# Designing a nanobody against a DUF1579 protein

This site on a DUF1579 domain-containing protein from Actinomycetes poses a problem of mixed chemistry. Its strands place methionine, valine and tryptophan side chains among acidic groups, and its loops are largely polar. A binder has to cover the nonpolar surface while offering partners to the charged and hydrogen-bonding groups that it takes out of water.

Target sequence: MRDWEPLIGSWSSSGRTVERPGEPAVEIAGTDVYAWGPGRRFVLHTVEVRMGQERVEVHEVIGEPDGDGAVLMRSFDGHGGTALMRASQDPAGAWLFTGPSERARLEVGRDGRSMAAIWERRTDGGTTWEPWMDMSFRRTS

Starting nanobody (VHH) sequence: QVQLQESGGGLVQPGGSLRLSCAASGTSLSSSAVGWYRQAPGKERELVASIFLRGFTLYAESVEGRFTISRDNVKNTLYLQMNSLKPEDTAMYYCRDPDTGSWGQGTQVTVSS

In silico complex, binder last:
Amino acid sequence: MRDWEPLIGSWSSSGRTVERPGEPAVEIAGTDVYAWGPGRRFVLHTVEVRMGQERVEVHEVIGEPDGDGAVLMRSFDGHGGTALMRASQDPAGAWLFTGPSERARLEVGRDGRSMAAIWERRTDGGTTWEPWMDMSFRRTS
Amino acid sequence: QVQLQESGGGLVQPGGSLRLSCAASGTSLSSSAVGWYRQAPGKERELVASIFLRGFTLYAESVEGRFTISRDNVKNTLYLQMNSLKPEDTAMYYCRDPDTGSWGQGTQVTVSS
Repeated sequence: MRDWEPLIGSWSSSGRTVERPGEPAVEIAGTDVYAWGPGRRFVLHTVEVRMGQERVEVHEVIGEPDGDGAVLMRSFDGHGGTALMRASQDPAGAWLFTGPSERARLEVGRDGRSMAAIWERRTDGGTTWEPWMDMSFRRTS
Repeated sequence: QVQLQESGGGLVQPGGSLRLSCAASGTSLSSSAVGWYRQAPGKERELVASIFLRGFTLYAESVEGRFTISRDNVKNTLYLQMNSLKPEDTAMYYCRDPDTGSWGQGTQVTVSS
């Protein structure tokens, strides 16, 4: 999990959903915190944002091994829902998160004080992916 | 085989409330970005609300603050709580799993003054 050190800290987050016919863009703002779990074997990720008028709160535990340097991310939301995604790094050092119907690419800026993520969703028939949310982050600690 | 079955529609007065249900079989709603769509006569289908894997929710501007999407992973059921209903909410309502591309038969909501 040492490869995850660039994410550790507190971040001010902002973003927007992709506008489509019948789906107006929605602004997103809040905080993201990445912290070391016990023994620096896990990363604990806390999301607290507003998405339009909706509050979104998610706790995520990252680090359960899944083979070939990949780890699992387990998410727990404020509605009692859970999710499971696979997390890894590509050769360029970006973080990749992949679930059955959503995926993301997260990049940390060269100064270590910014990062950006593009979230995609699967479309009709499960054969294509489309962007649905863009996020930007600025380190606050 | 994936099946989605909507229920809970009906006739209601303006300002009233309804709760729609979508029971799923052959797929897990907890693993999909699922949503509610609607189609009024003479209009295209439009997104009403979606709930994503990590509990992120998206609402059409016309329903935000009045409608609430939720899911019950134990019952494998998606819900839409519709409050403060208006005549313009009159439509056939569908749930959809984008992974399968399938649509249910829909449930009619009619808001009559």

Every judgment of binding here is computed from a predicted structure, so neither structures nor outcomes are measured. Each step modifies the incumbent, the best design so far, and is compared with it. Residues are numbered sequentially along each chain, without an antibody numbering scheme.

Step 1. L58T/G101Y changes two lightly engaged binder residues: Leu58 in CDR2 grazes target Thr17, Glu23, Val26 and Met51, and Gly101 in CDR3 grazes target Gly125. The pair comes out behind in the prediction. No reliable pose emerges, so contacts cannot show which substitution is responsible.

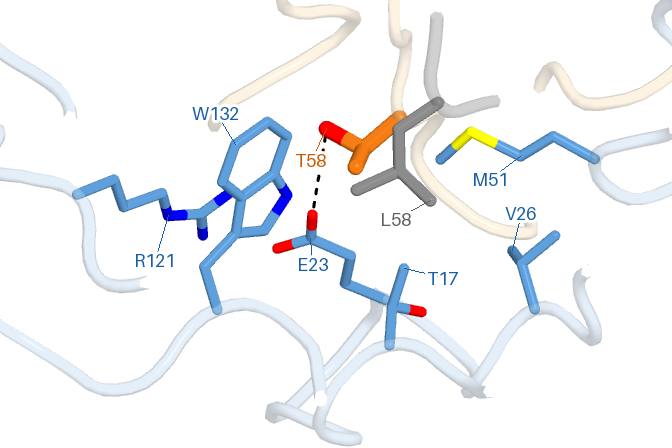
L58T is shown near target Thr17, Glu23, Val26 and Met51, with the old side chain gray, the new one orange and target residues blue. Only one of the repeated predictions is pictured each time, with dashes for its possible hydrogen bonds; the text follows the consensus of the predictions, so the two can differ.

Step 2. F56V/D99V replaces binder Phe56, which rests against target Met51, Val56, Trp132 and Met133, and binder Asp99, which forms a salt bridge with target Arg122. The change is computed to be strongly unfavorable. The variant cannot be placed with confidence. Valine offers neither a broad ring nor a charge, so either loss could matter.

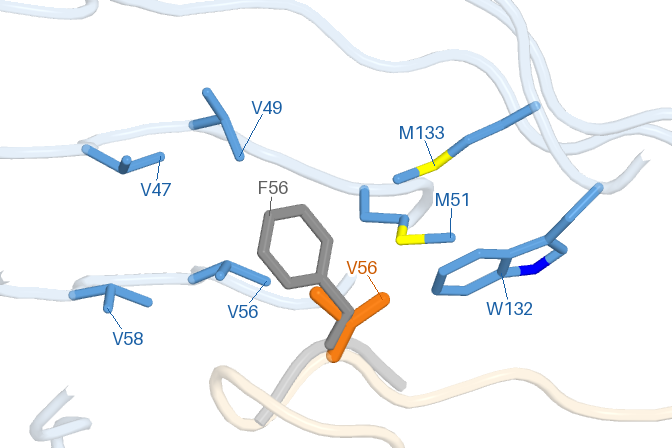
F56V is shown with target Met51, Val56, Trp132 and Met133.

Step 3. S32K/D99L alters Ser32 in CDR1, which only brushes target Ser101, and again removes the binder carboxylate paired with target Arg122. The prediction puts this variant behind. Its pose is uncertain, and the cost could lie in the missing charge, the added lysine or both.

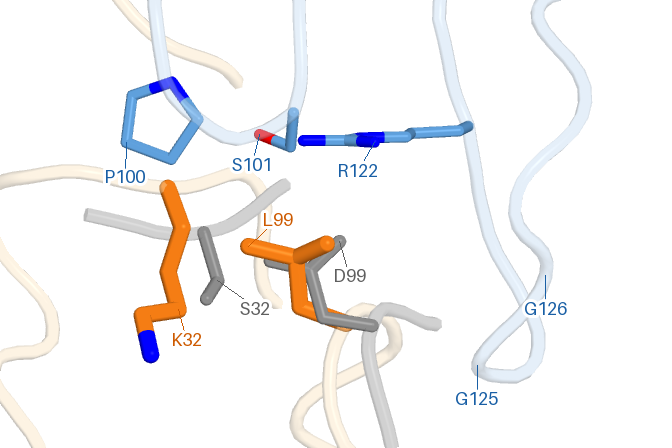
S32K and D99L are shown with target Pro100, Ser101 and Arg122.

Step 4. A33N enlarges Ala33 in CDR1, whose backbone hydrogen bonds to target Ser101. The computed result is about level, and the starting design remains the incumbent. Asparagine lies against target Ser101 in place of that bond, which suggests an even trade.

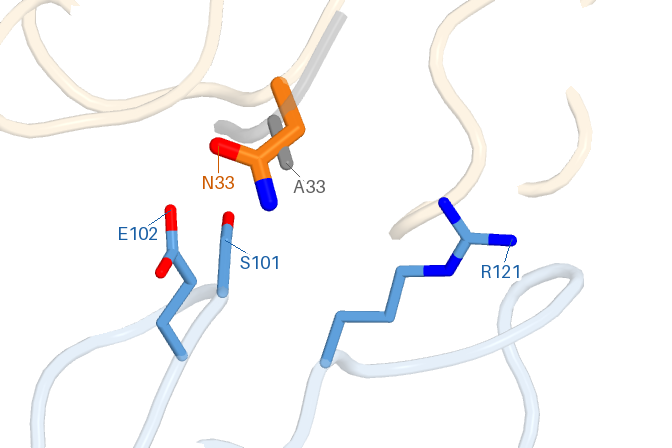
A33N is shown with target Ser101, Glu102 and Arg121.

Step 5. R54K/T57K puts two lysines into CDR2. Binder Arg54 pairs with target Glu60 and lies against Trp119, while binder Thr57 just reaches target Met51 and Glu54. The combination is computed to be unfavorable, and no dependable pose is found. Lysine keeps arginine's charge but lacks the flat guanidinium group that suits both a carboxylate and an indole ring. That may explain the result, although T57K could also contribute.

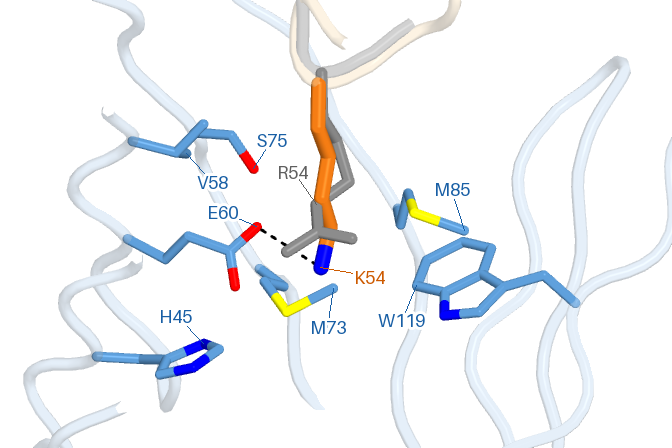
R54K is shown with target His45, Glu60 and Trp119.

Step 6. L53S/P98F changes Leu53 in CDR2, which contacts target Ala83, Pro100 and Glu102 and bonds to that glutamate through its backbone. It also changes Pro98 in CDR3, which shares a backbone hydrogen bond with target Gly125. The variant comes out ahead in the prediction and becomes the incumbent. Binder Ser53 keeps the backbone bond and adds a side-chain bond to target Glu102. Binder Phe98 keeps the link to target Gly125, rests on Thr123 and bonds through its backbone to Ser101. Elsewhere, binder Thr57, Glu61 and Arg96 gain contacts with target Glu54, Gly22 and Asp124 respectively, while binder Leu47 and Tyr59 lose their packing. A hydroxyl plausibly suits the acidic neighbor better than leucine does, and the ring may help seat CDR3, but neither substitution can take sole credit.

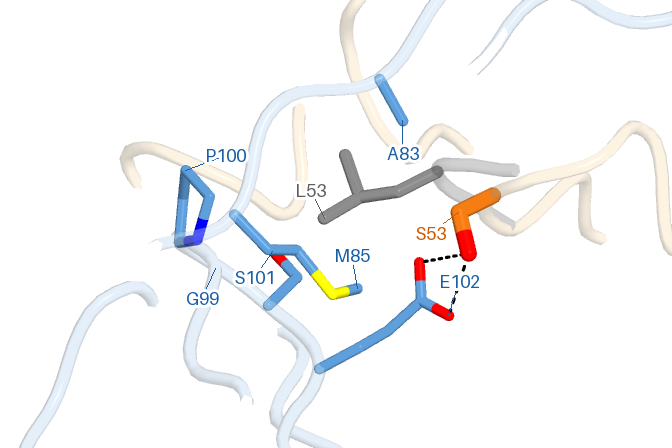
L53S is shown with target Ala83, Pro100 and Glu102.

Step 7. L58R replaces binder Leu58, which in the new incumbent sits against target Met51 and Trp132. The substitution is computed to be favorable and is carried forward. Arginine lies along target Thr17, Glu23 and Met51, forms a salt bridge with Glu23 and hydrogen bonds to the backbone of Pro24. Its hydrocarbon stem probably preserves some of leucine's packing while its charged tip reaches the polar loop, a useful combination where nonpolar and acidic surfaces meet.

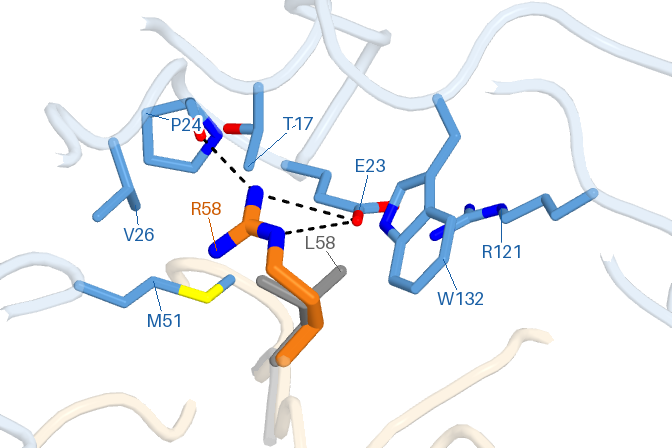
L58R is shown with target Thr17, Glu23, Pro24 and Met51.

Step 8. R54N/G55Y alters binder Arg54, still engaged with target Glu60 and Trp119, and binder Gly55, whose backbone bonds to target Asp77. This pair falls far behind in the prediction and yields no trustworthy pose. Asparagine cannot supply the salt bridge, and tyrosine may crowd or strain a loop that previously held glycine.

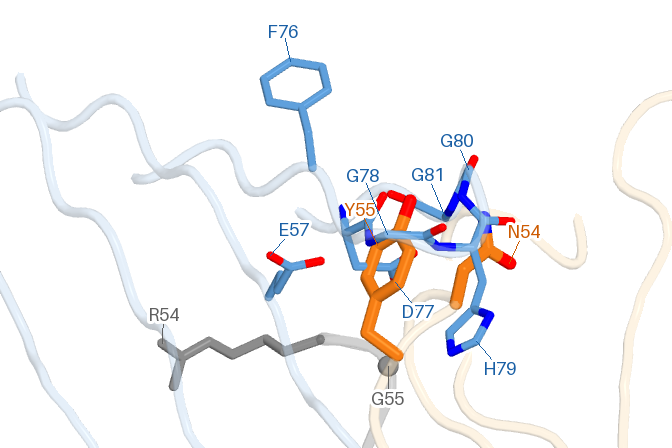
R54N and G55Y, laid onto the earlier design's pose, are shown with target Asp77, His79 and Gly80.

Step 9. T100Q/G101Y enlarges two CDR3 residues that skim target Asp124 and Gly125, with the glycine also near target Thr123. The computed effect is strongly unfavorable. Binder Gln100 hardly engages, whereas Tyr101 contacts target Gly125 and bonds to its backbone, and binder Tyr37 and Phe52 gain contacts with target Thr123. However, binder Phe98 and Asp99 lose their backbone bonds to target Ser101. The added bulk may shift CDR3 out of a more valuable arrangement.

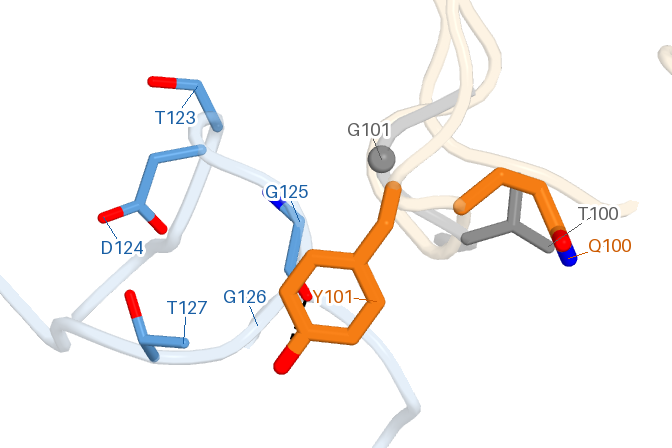
T100Q and G101Y are shown with target Thr123, Asp124 and Gly125.

Step 10. A33K places a long, charged side chain at binder Ala33, now in only glancing contact with target Ser101 and Glu102. It comes out far behind in the prediction. The lysine bonds to target Ser101 and forms a salt bridge with Glu102, and other contacts appear farther away. Yet binder Phe52 loses its packing against target Glu102, binder Ser53 loses its backbone bond there, and binder Phe56 leaves target Met133. Lysine appears to compete for a glutamate that CDR2 already serves well.

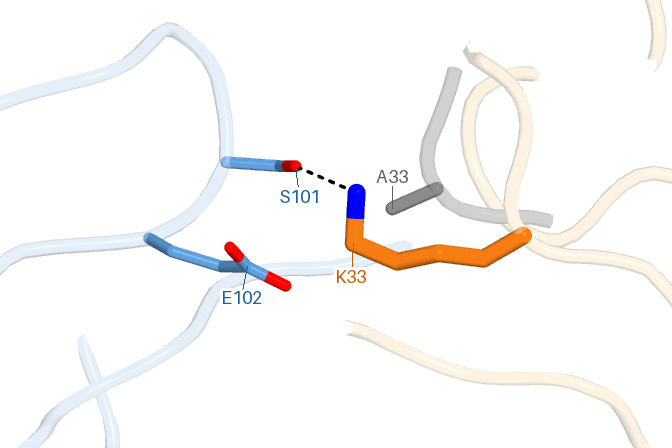
A33K is shown with target Ser101 and Glu102.

Step 11. D99E lengthens binder Asp99, which now rests on target Pro100 and bonds to Ser101 through both backbone and side chain. The substitution is computed to be unfavorable. Glutamate retains only the proline contact, and neighboring binder Phe98 also loses its bond to target Ser101. Since the charge is unchanged, the extra methylene probably spoils the hydrogen-bond geometry.

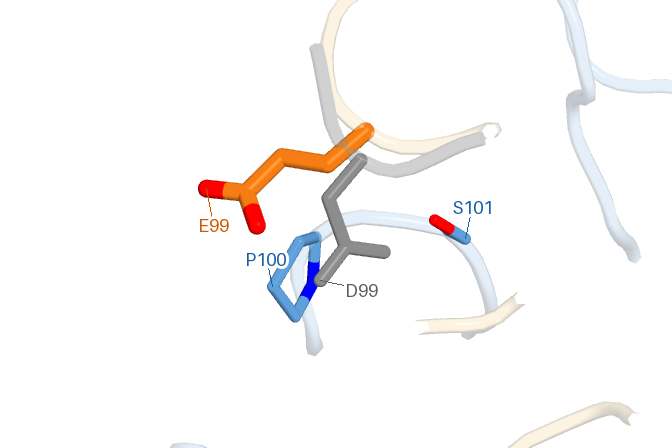
D99E is shown with target Pro100 and Ser101.

Step 12. F98S removes the ring of binder Phe98, a residue that lies on target Thr123 and makes backbone bonds to Ser101 and Gly125. The prediction leaves this variant far behind. Serine holds no stable contact, binder Asp99 loses its backbone bond to target Ser101, and binder Arg58 loses its bond to target Pro24, although binder Leu47 regains target Glu23. The ring likely helps position the surrounding backbone, which would explain why a side-chain change costs main-chain bonds.

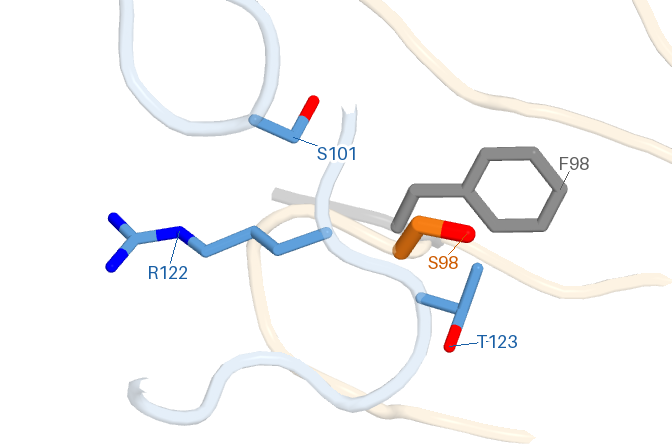
F98S is shown with target Ser101, Arg122 and Thr123.

Step 13. G55N/Y59N changes binder Gly55, bonded through its backbone to target Asp77, and binder Tyr59, which scarcely meets target Glu23. Together they are computed to be unfavorable. Binder Asn55 keeps the backbone bond, packs against target Asp77 and His79, and adds bonds to Glu54 and His79, while binder Asn59 has no lasting contact. These mostly added contacts do not explain the decline.

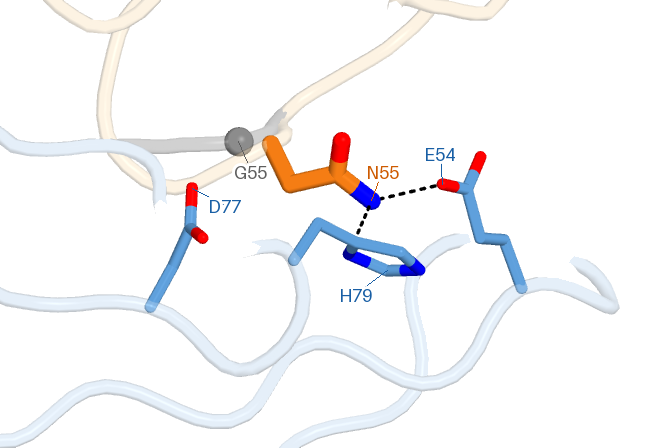
G55N is shown with target Glu54, Asp77 and His79.

Step 14. S30K replaces Ser30 in CDR1, which shares a main-chain hydrogen bond with target Thr82. The prediction is essentially unchanged, so the incumbent stays. Lysine keeps the same bond and adds nothing, suggesting that the backbone does the work here.

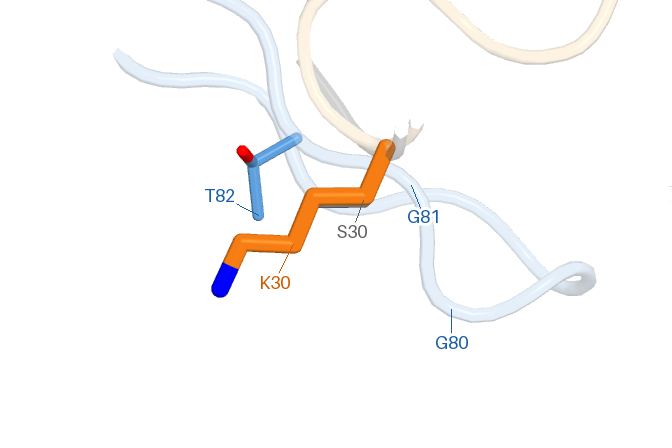
S30K is shown with target Gly80, Gly81 and Thr82.

Step 15. G55R/R58Y changes binder Gly55, the backbone partner of target Asp77, and binder Arg58, which engages target Thr17, Glu23, Pro24 and Met51. The variant comes out behind in the prediction. Binder Arg55 loses the backbone bond and merely grazes target Val56, against which binder Phe56 no longer packs. Binder Tyr58 touches target Glu23 and bonds to the backbone of Gly22, but cannot form the salt bridge. Losses at either position could account for the result.

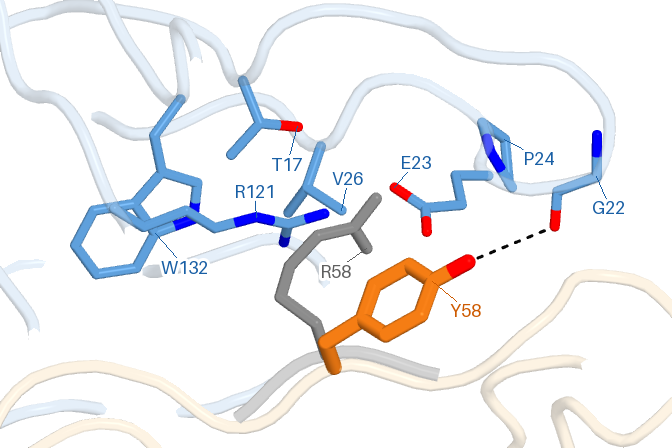
R58Y is shown with target Thr17, Gly22, Glu23 and Pro24.

Step 16. R54L/G55N replaces the binder arginine that meets target Glu60 and Trp119, along with the glycine bonded to target Asp77. The computed outcome is unfavorable. Binder Leu54 settles against target Val58, Ser75, Asp77, Thr82 and Ala83, and binder Asn55 against target His79. The salt bridge to target Glu60 is gone, as is one between binder Arg71 and target Asp77. The new packing apparently does not repay the loss of these charged partners.

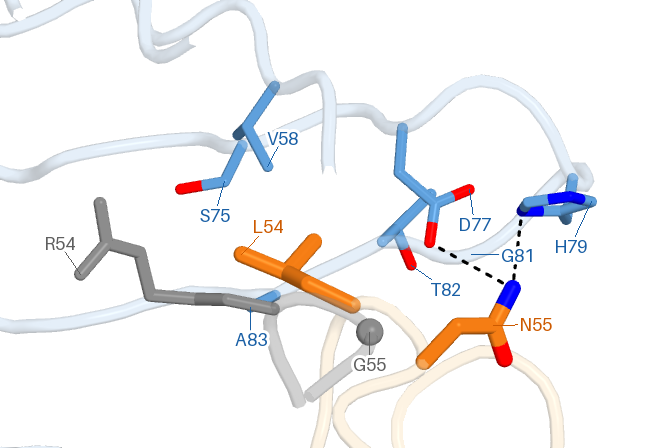
R54L and G55N are shown with target Val58, Ser75, Asp77 and His79.

Step 17. A33V adds a branched side chain at binder Ala33, which lightly touches target Ser101 and Glu102. It is computed to be strongly unfavorable. Valine presses against target Glu102, while binder Phe98 and Asp99 lose their backbone bonds to the target. With the lysine result, this suggests that the incumbent has little room here. Asparagine was tolerated, but in the starting design, before the neighboring contacts changed.

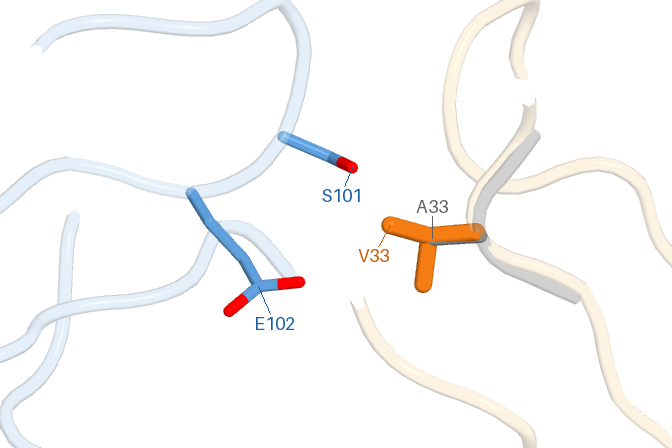
A33V is shown with target Ser101 and Glu102.

The best design overall carries L53S/L58R/P98F, from steps 6 and 7. It comes out far ahead of the start in the prediction, and its modelled interface is moderately confident.

Final sequence: QVQLQESGGGLVQPGGSLRLSCAASGTSLSSSAVGWYRQAPGKERELVASIFSRGFTRYAESVEGRFTISRDNVKNTLYLQMNSLKPEDTAMYYCRDFDTGSWGQGTQVTVSS

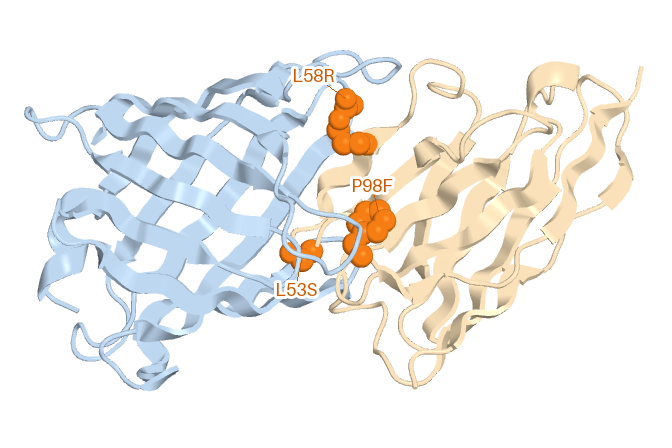
The whole final complex is shown with the target pale blue, the binder pale orange and the side chains changed by L53S/L58R/P98F as orange spheres.

The predictions favor a binder whose CDR2 combines aromatic packing with partners for the target's acids. Binder Phe52 and Phe56 cover the surface around target Trp132. Arginines at binder positions 54 and 58 pair with target Glu60 and Glu23, and a small hydroxyl side chain at 53 meets target Glu102. In CDR3, they favor an aromatic ring at 98 and the short carboxylate of aspartate at 99, which together support hydrogen bonds to target Ser101 and Gly125. The evidence is most direct for binder Arg58, Phe98 and Asp99, each tested by a single substitution, while binder position 30 accepts either serine or lysine.

The predictions also favor keeping binder Ala33 small and, less certainly because they changed only in pairs, retaining Gly55 and Gly101. They weigh against removing the arginine salt bridges, shrinking the ring at 98, and adding bulk that gains a local contact at the expense of the backbone bonds around target Ser101 and Glu102.